Biochemist: A lone tryptophan sits on a strand in this binding site, which also spans helices and a proline-bearing loop. The target is a bacterial DNA-binding transcriptional regulator of the PadR family, and the binder is a nanobody.

The target sequence: MAFRGDTEALILATLSGGPQHGYEITRRVNGLDGMKIQDGQLYPILHRLESEGMITAEWVPQEGKPARKVYRLTEAGGKKLEEKRTDWETFASSVSALLAKPEVRNA

The starting nanobody: EVQLVESGGGLVQAGGSLRLSCAASGSTSDILQMGWYRQAPGKQRVVVASIADDDITKYSNSVKGRFTISRDNAKNTVYLQMNSLKPEDTAVYYCWLENILDKDYWGQGTQVTVSS

Folding the sequences together gives this model.
Amino acid sequence: MAFRGDTEALILATLSGGPQHGYEITRRVNGLDGMKIQDGQLYPILHRLESEGMITAEWVPQEGKPARKVYRLTEAGGKKLEEKRTDWETFASSVSALLAKPEVRNA
Amino acid sequence: EVQLVESGGGLVQAGGSLRLSCAASGSTSDILQMGWYRQAPGKQRVVVASIADDDITKYSNSVKGRFTISRDNAKNTVYLQMNSLKPEDTAVYYCWLENILDKDYWGQGTQVTVSS
Repeated sequence: MAFRGDTEALILATLSGGPQHGYEITRRVNGLDGMKIQDGQLYPILHRLESEGMITAEWVPQEGKPARKVYRLTEAGGKKLEEKRTDWETFASSVSALLAKPEVRNA
Repeated sequence: EVQLVESGGGLVQAGGSLRLSCAASGSTSDILQMGWYRQAPGKQRVVVASIADDDITKYSNSVKGRFTISRDNAKNTVYLQMNSLKPEDTAVYYCWLENILDKDYWGQGTQVTVSS
């Protein structure tokens, strides 16, 4: 729920294991059940994260081809991802506790 | 889905100039970079010049100082100004576009022939 509505956090999470290009970011997010980055959605989000200093981009050389744009998490992006992960864990724990509780009576 | 339409090729004498144009249409909201490749007879297709979405340009060493790539964002059109043309620039020139998902799109190519 919280992470489903926070596509930026999911994109940051795809980068926590190392640099990724746009196809791989999309593939990883869309691999989550019920998640889909819509057409035209990825570019503006990556641009915003870059402008905010949460990710950086590097043009990686390829033999005989123009360079490929690869994104990586910055230190600030890593801190933002950690905040998001902590918020999710707190929320998920609260939801799990609520779902496990017997019926609450208000009398 | 993107369609690329090139124009501006032709026959020119060495030392002359040509300007190639390539207009992109279709799903153009997530273009990462555009550019030009060329393929000389019997050779592999190789990159000539590229321009990224932040307007950073790159050129192969064989064309630096002679060719200039530019872009008109309002029209999703890229241009290649080719000056001081040499016979070794003779090739089919292909417009190329890469989107944010790393998909490549190609034009049909336009012939450039530089006579000595």

What holds them together?

Structural biologist: Every structure and every effect on binding here is computed, not measured. Numbering is sequential along each chain, with no antibody scheme. The binder's CDR1 and CDR2 meet that tryptophan, target W59, along with target Y43 and K69. Binder framework residues Y37 and V47 join CDR3's W96 around target P66, while other CDR3 residues reach the helices.

Biochemist: Each trial alters the best binder so far, the template. Could L101→E cost it some grip?

Structural biologist: Yes, the predicted grip loosens greatly. The CDR3 leucine rests against target T26, whereas the glutamate variant has no reliable placement. That spot may tolerate charge poorly.

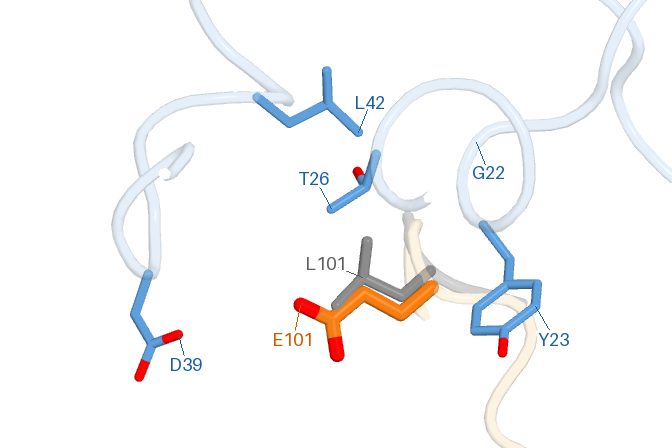
L101→E overlaid on the template's pose, with the old side chain gray, the new one orange, and target residues including T26 and D39 blue. In every panel, a dashed line is a polar contact in that particular model; only those that persist from model to model count as bonds in the text.

Biochemist: What does D102→T do to the strength of the complex?

Structural biologist: Nothing notable is predicted, so the template stays. The CDR3 aspartate hydrogen-bonds to target H21 and the Y23 backbone. Threonine loses those bonds but touches target H21 and R68, and binder I100 reaches target Y71, perhaps compensating.

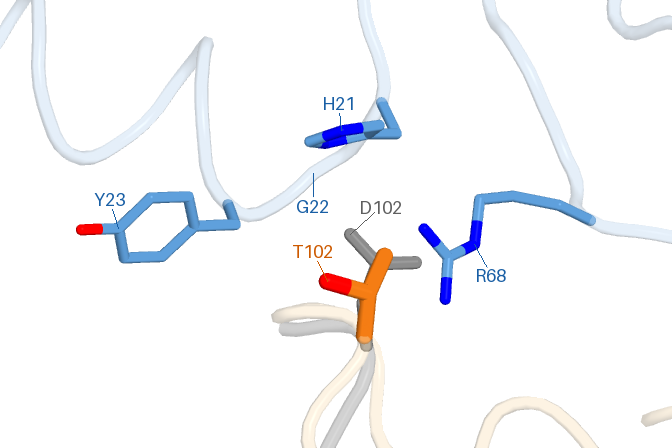
D102→T beside target H21, Y23 and R68.

Biochemist: How would I100→M change the interaction?

Structural biologist: It would be expected to weaken it severely. This CDR3 isoleucine nestles against target L42, Y43 and L46. With methionine the docking becomes uncertain, suggesting that a longer, flexible chain fits this hydrophobic patch poorly.

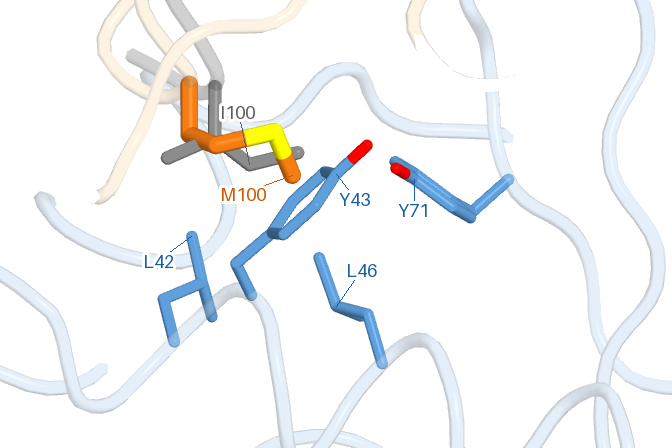
I100→M beside target L42, Y43 and L46.

Biochemist: Does the A52→V variant retain less affinity than the template?

Structural biologist: Yes, far less, as modelled. The CDR2 alanine lies against target W59, and valine yields no dependable arrangement. There may be no room for its extra methyl groups.

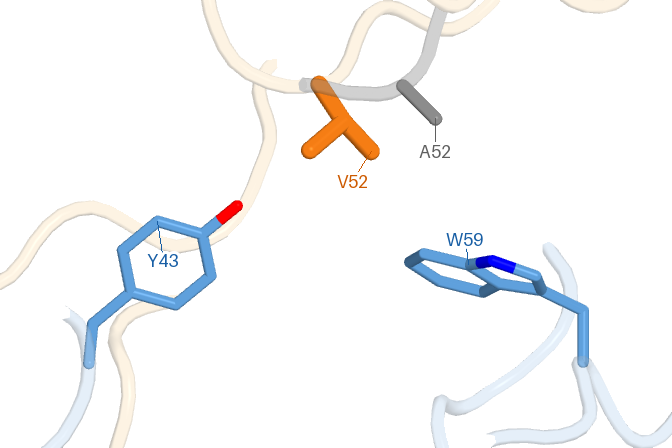
A52→V beside target Y43 and W59.

Biochemist: Could D30→S cost the binder some grip?

Structural biologist: No, the predicted grip tightens, and this becomes the template. Serine keeps this CDR1 position's contact with target Y43 and adds target D39. Binder I100 and L101 also reach D39, and binder S50 meets target P66. Removing a negative charge near D39 plausibly relieves repulsion.

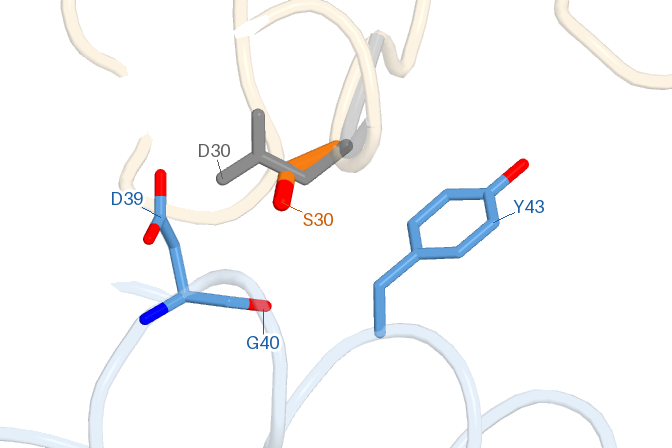
D30→S beside target D39, G40 and Y43.

Biochemist: What does D53→E do to the complex?

Structural biologist: It weakens it sharply in the prediction. The CDR2 aspartate hydrogen-bonds to target Y43 and H47 and forms a salt bridge with target K69. Glutamate keeps the charge yet leaves the binding mode unresolved, so length probably matters.

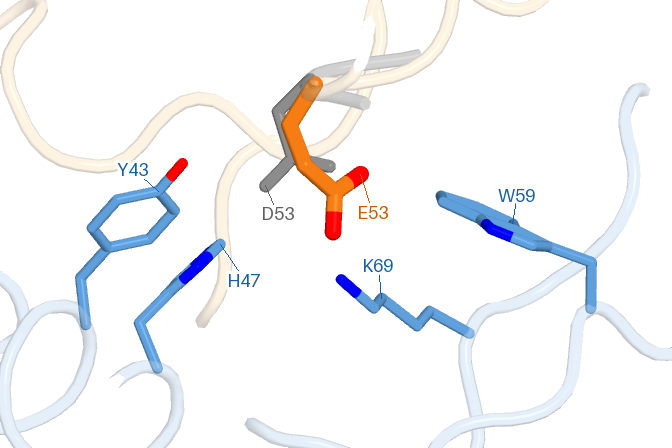
D53→E overlaid on the template's pose, near target Y43, H47 and K69.

Biochemist: How would L101→T change the interaction?

Structural biologist: It would greatly weaken the modelled interaction. Leucine now touches target T26 and D39, while threonine gives no convincing complex. Since threonine is uncharged, the loss of leucine's nonpolar bulk could explain both this result and glutamate's.

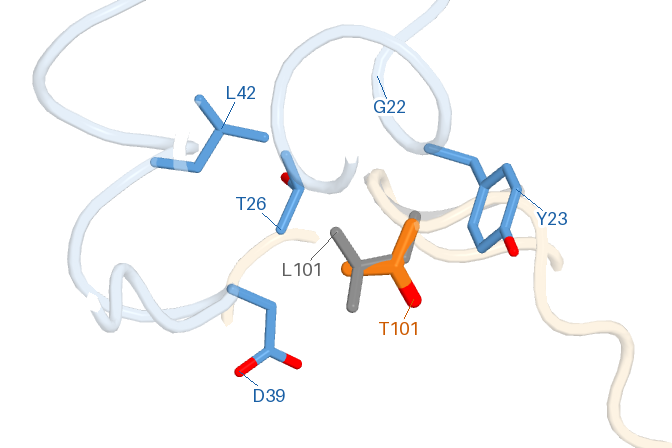
L101→T overlaid on the template's pose, near target T26 and D39.

Biochemist: Does E98→L/L101→N/D102→L, all in CDR3, retain less affinity?

Structural biologist: Yes, much less is predicted, and its position on the target is uncertain. Binder E98 only grazes target A67, but the other substitutions remove the leucine against target T26 and the carboxylate bonded to target H21, G22 and Y23. Their effects can't be separated.

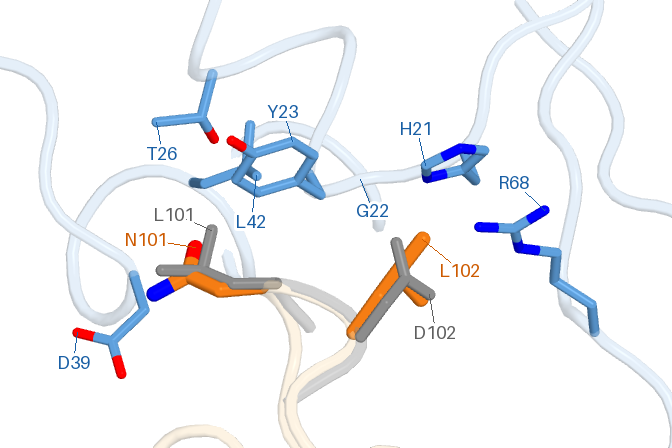
L101→N/D102→L overlaid on the template's pose, near target H21, Y23 and T26.

Biochemist: Could N99→H cost some grip?

Structural biologist: Yes, the computed grip loosens drastically. This CDR3 asparagine merely brushes target D39, yet the histidine variant can't be placed reliably. The contacts don't explain so large a loss.

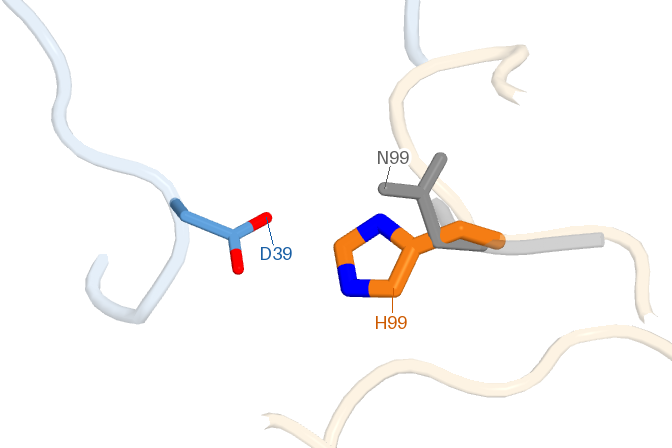
N99→H beside target D39.

Biochemist: What does D102→E do to the strength of the complex?

Structural biologist: Predicted strength hardly moves, so aspartate stays. Glutamate gives up the hydrogen bonds to target H21 and the G22 and Y23 backbone, but still touches H21 and forms a salt bridge with target R68. It looks like an even trade.

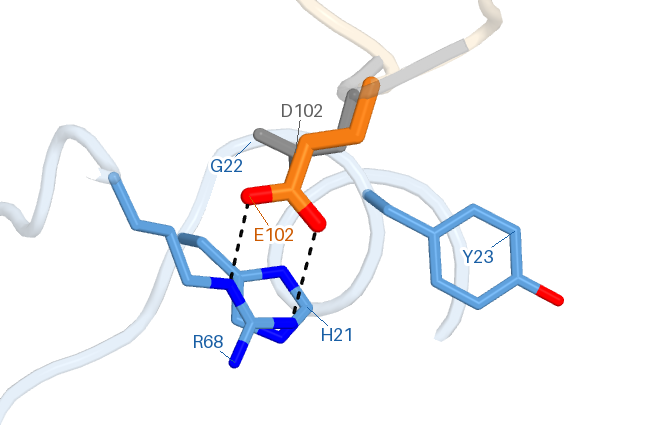
D102→E beside target H21, G22, Y23 and R68.

Biochemist: How would L32→R/W96→F/D102→R change the interaction?

Structural biologist: It would weaken it badly, by prediction, leaving no trustworthy pose. In the template, CDR1's L32 touches target K69, binder W96 meets target P66, and binder D102 bonds to target H21. Arginines might be repelled by target K69 and R68, and phenylalanine offers the proline less surface, but no single cause is isolated.

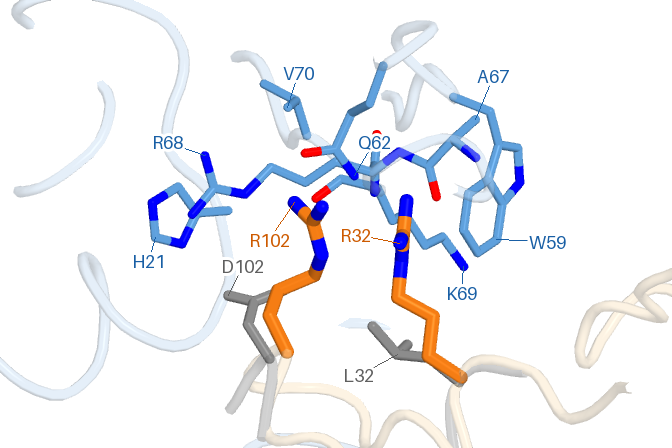
L32→R/D102→R overlaid on the template's pose, near target H21, W59, R68 and K69.

Biochemist: Does the I100→V variant retain less affinity?

Structural biologist: No, it is predicted to hold more, and it becomes the template. Valine keeps target D39, L42 and Y43 while releasing L46, and binder L32 gains contact with target Y43. Given methionine's result, a compact side chain may let the binder seat better against this helix.

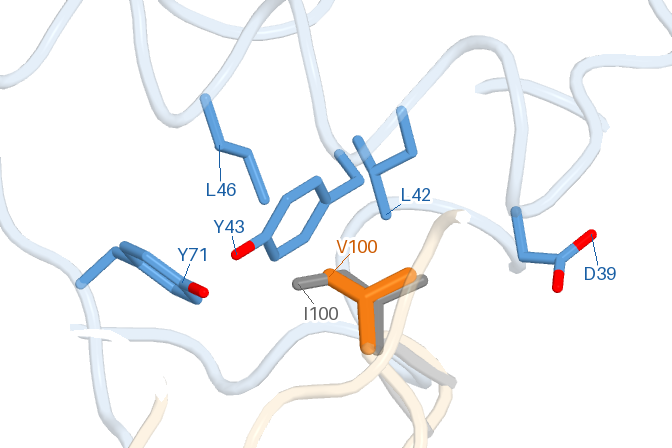
I100→V beside target D39, L42, Y43 and L46.

Biochemist: Could D53→E cost this template some grip?

Structural biologist: Yes, the expected grip is far looser. Aspartate bonds to target Y43 and pairs with target K69, while glutamate again leaves the docking unsettled. The extra methylene seems no easier to accommodate.

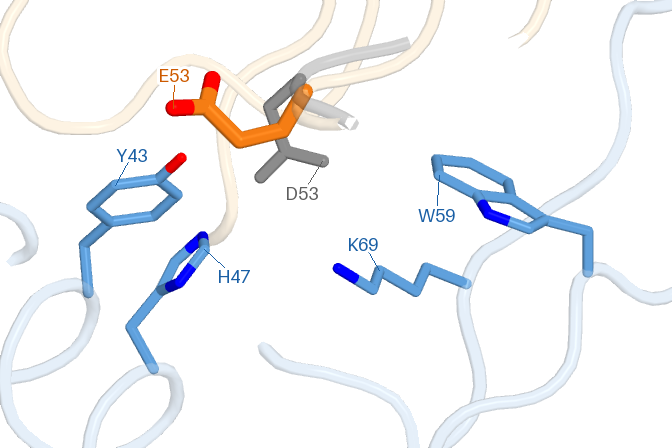
D53→E overlaid on the template's pose, near target Y43, W59 and K69.

Biochemist: What does L32→I/D55→G/D102→E do to the complex?

Structural biologist: It strengthens the modelled complex, and all three substitutions enter the template. Isoleucine keeps target Y43 and K69 and adds W59. Glutamate trades the backbone bonds for a salt bridge with target R68, this time keeping a hydrogen bond to target H21. CDR2 position 55 has no lasting contact either way, and binder D53 loses its packing against target Y43. D102→E alone is neutral on an earlier template, so the credit stays with the combination.

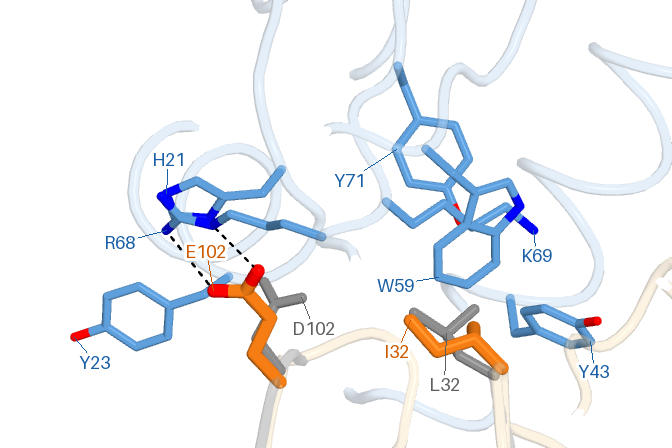
L32→I/D102→E beside target H21, Y43, W59, R68 and K69.

Biochemist: How would D53→E/K58→F/L101→E change the interaction?

Structural biologist: It would be expected to weaken it greatly. Binder E53 keeps aspartate's bonds to target Y43 and K69. CDR2's F58 lies along target G64, K65 and P66, where lysine has no steady partner, and binder E101 hydrogen-bonds to target T26 while swapping target D39 for L42. However, binder S30 loses target D39 and Y43. Negative charge near D39 may outweigh the new contacts.

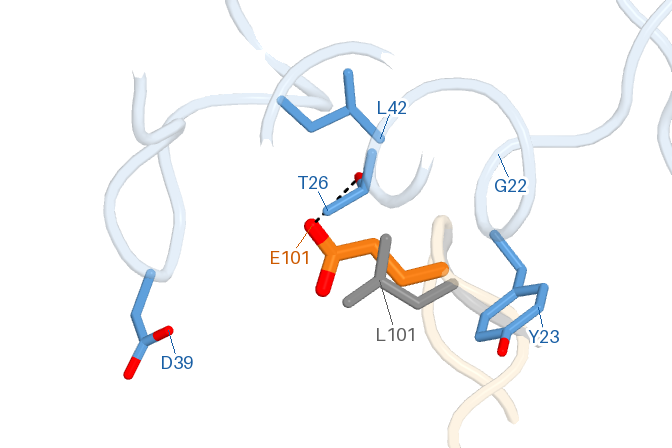
L101→E beside target T26, D39 and L42.

Biochemist: Does L101→E alone retain less affinity than this template?

Structural biologist: Yes, far less in the prediction. Leucine's packing against target T26 and D39 gives way to an ill-defined complex. This substitution could be enough to account for the previous trial's loss.

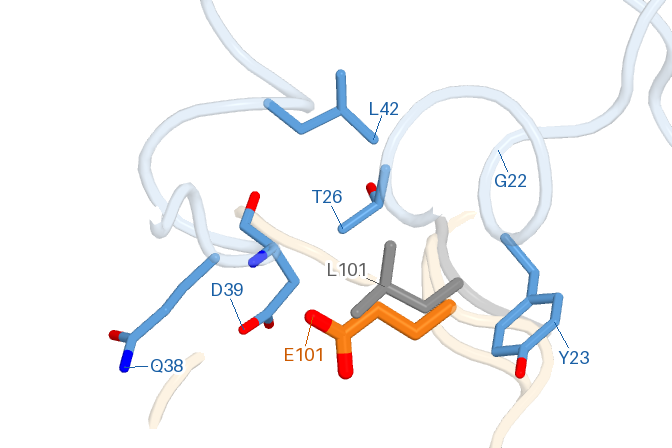
L101→E overlaid on the template's pose, near target T26, Q38 and D39.

Biochemist: Could I31→A/N99→D/K103→R cost some grip?

Structural biologist: Yes, the computed grip loosens. CDR1 position 31 skims target Y43 before and after, and CDR3 position 103 stays without a steady partner. Binder position 99 loses its faint touch on target D39, and binder S30 lets go of target D39 and Y43, although binder D53 regains packing on Y43. Repulsion between the new aspartate and D39 is one possibility.

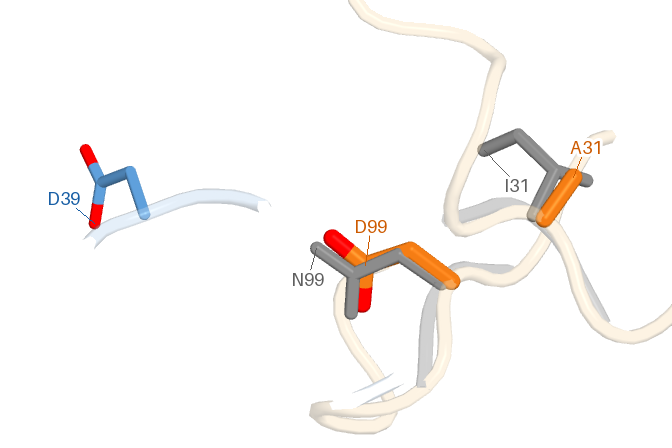
I31→A/N99→D with target D39.

Biochemist: What does K58→F alone do to the complex?

Structural biologist: Nothing notable, as modelled, so lysine stays. It has no stable target contact, and phenylalanine only grazes target K65, apparently too lightly to matter.

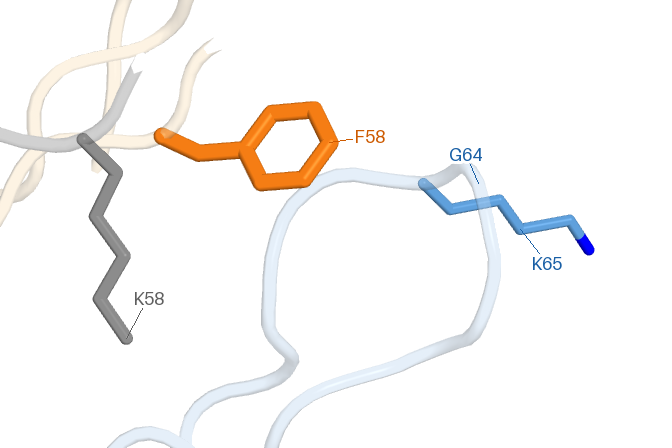
K58→F beside target G64 and K65.

Biochemist: How would D53→E alone change this template's interaction?

Structural biologist: It would weaken the predicted interaction severely. Glutamate loses the hydrogen bond to target Y43 and the salt bridge to target K69, instead leaning on Y43 and bonding to the target's G22 backbone. Binder S30 loses target Y43 while binder S50 gains target P66, suggesting a shifted pose.

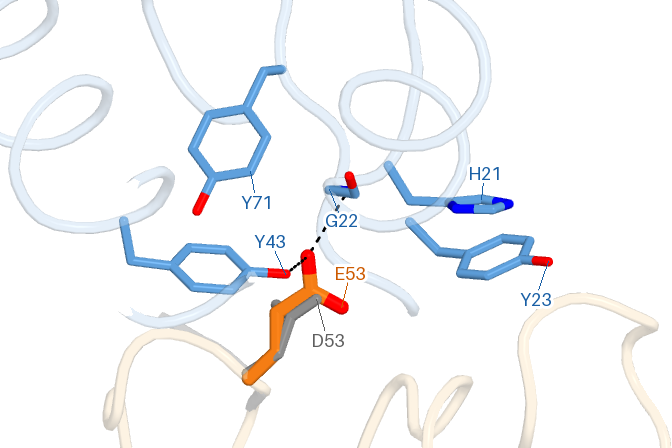
D53→E with the template laid onto the new pose, near target G22, Y23 and Y43.

Biochemist: Which design comes out best overall?

Structural biologist: The one carrying D30→S/L32→I/D55→G/I100→V/D102→E. Its predicted binding is far better than the starting nanobody's, and its interface is modelled with confidence.

Its sequence: EVQLVESGGGLVQAGGSLRLSCAASGSTSSIIQMGWYRQAPGKQRVVVASIADDGITKYSNSVKGRFTISRDNAKNTVYLQMNSLKPEDTAVYYCWLENVLEKDYWGQGTQVTVSS

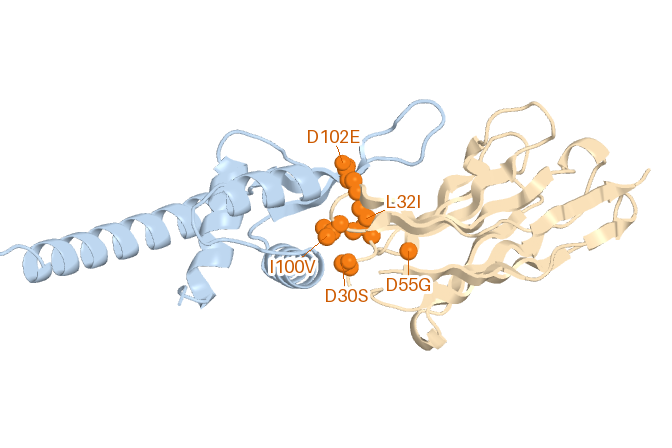
The whole final complex, with the target pale blue, the binder pale orange, and side chains that differ from the start as orange spheres.

Biochemist: So what does this target want from a binder?

Structural biologist: The predictions favor closely sized nonpolar side chains: a compact valine at binder position 100 against target L42 and Y43, leucine at 101 against target T26, and a small alanine at 52 against target W59. Isoleucine at 32 also reaches W59, though its support comes only from a combination.

Among polar contacts, they favor a neutral serine at binder position 30, hydrogen-bonded to target D39 in the final design, and a short aspartate at 53 linking target Y43 and K69. Position 102, beside target H21, is more forgiving, accepting aspartate, threonine or glutamate. Binder Y37, V47 and W96 still surround target P66, and binder Q33 still bonds to the target's A67 backbone, but none is varied alone.

The predictions argue against acidic side chains near target D39, polar replacements at binder position 101, and histidine at 99. They also disfavor valine at 52, glutamate at 53 and methionine at 100, where keeping the chemistry seems insufficient once the side chain is bulkier or longer.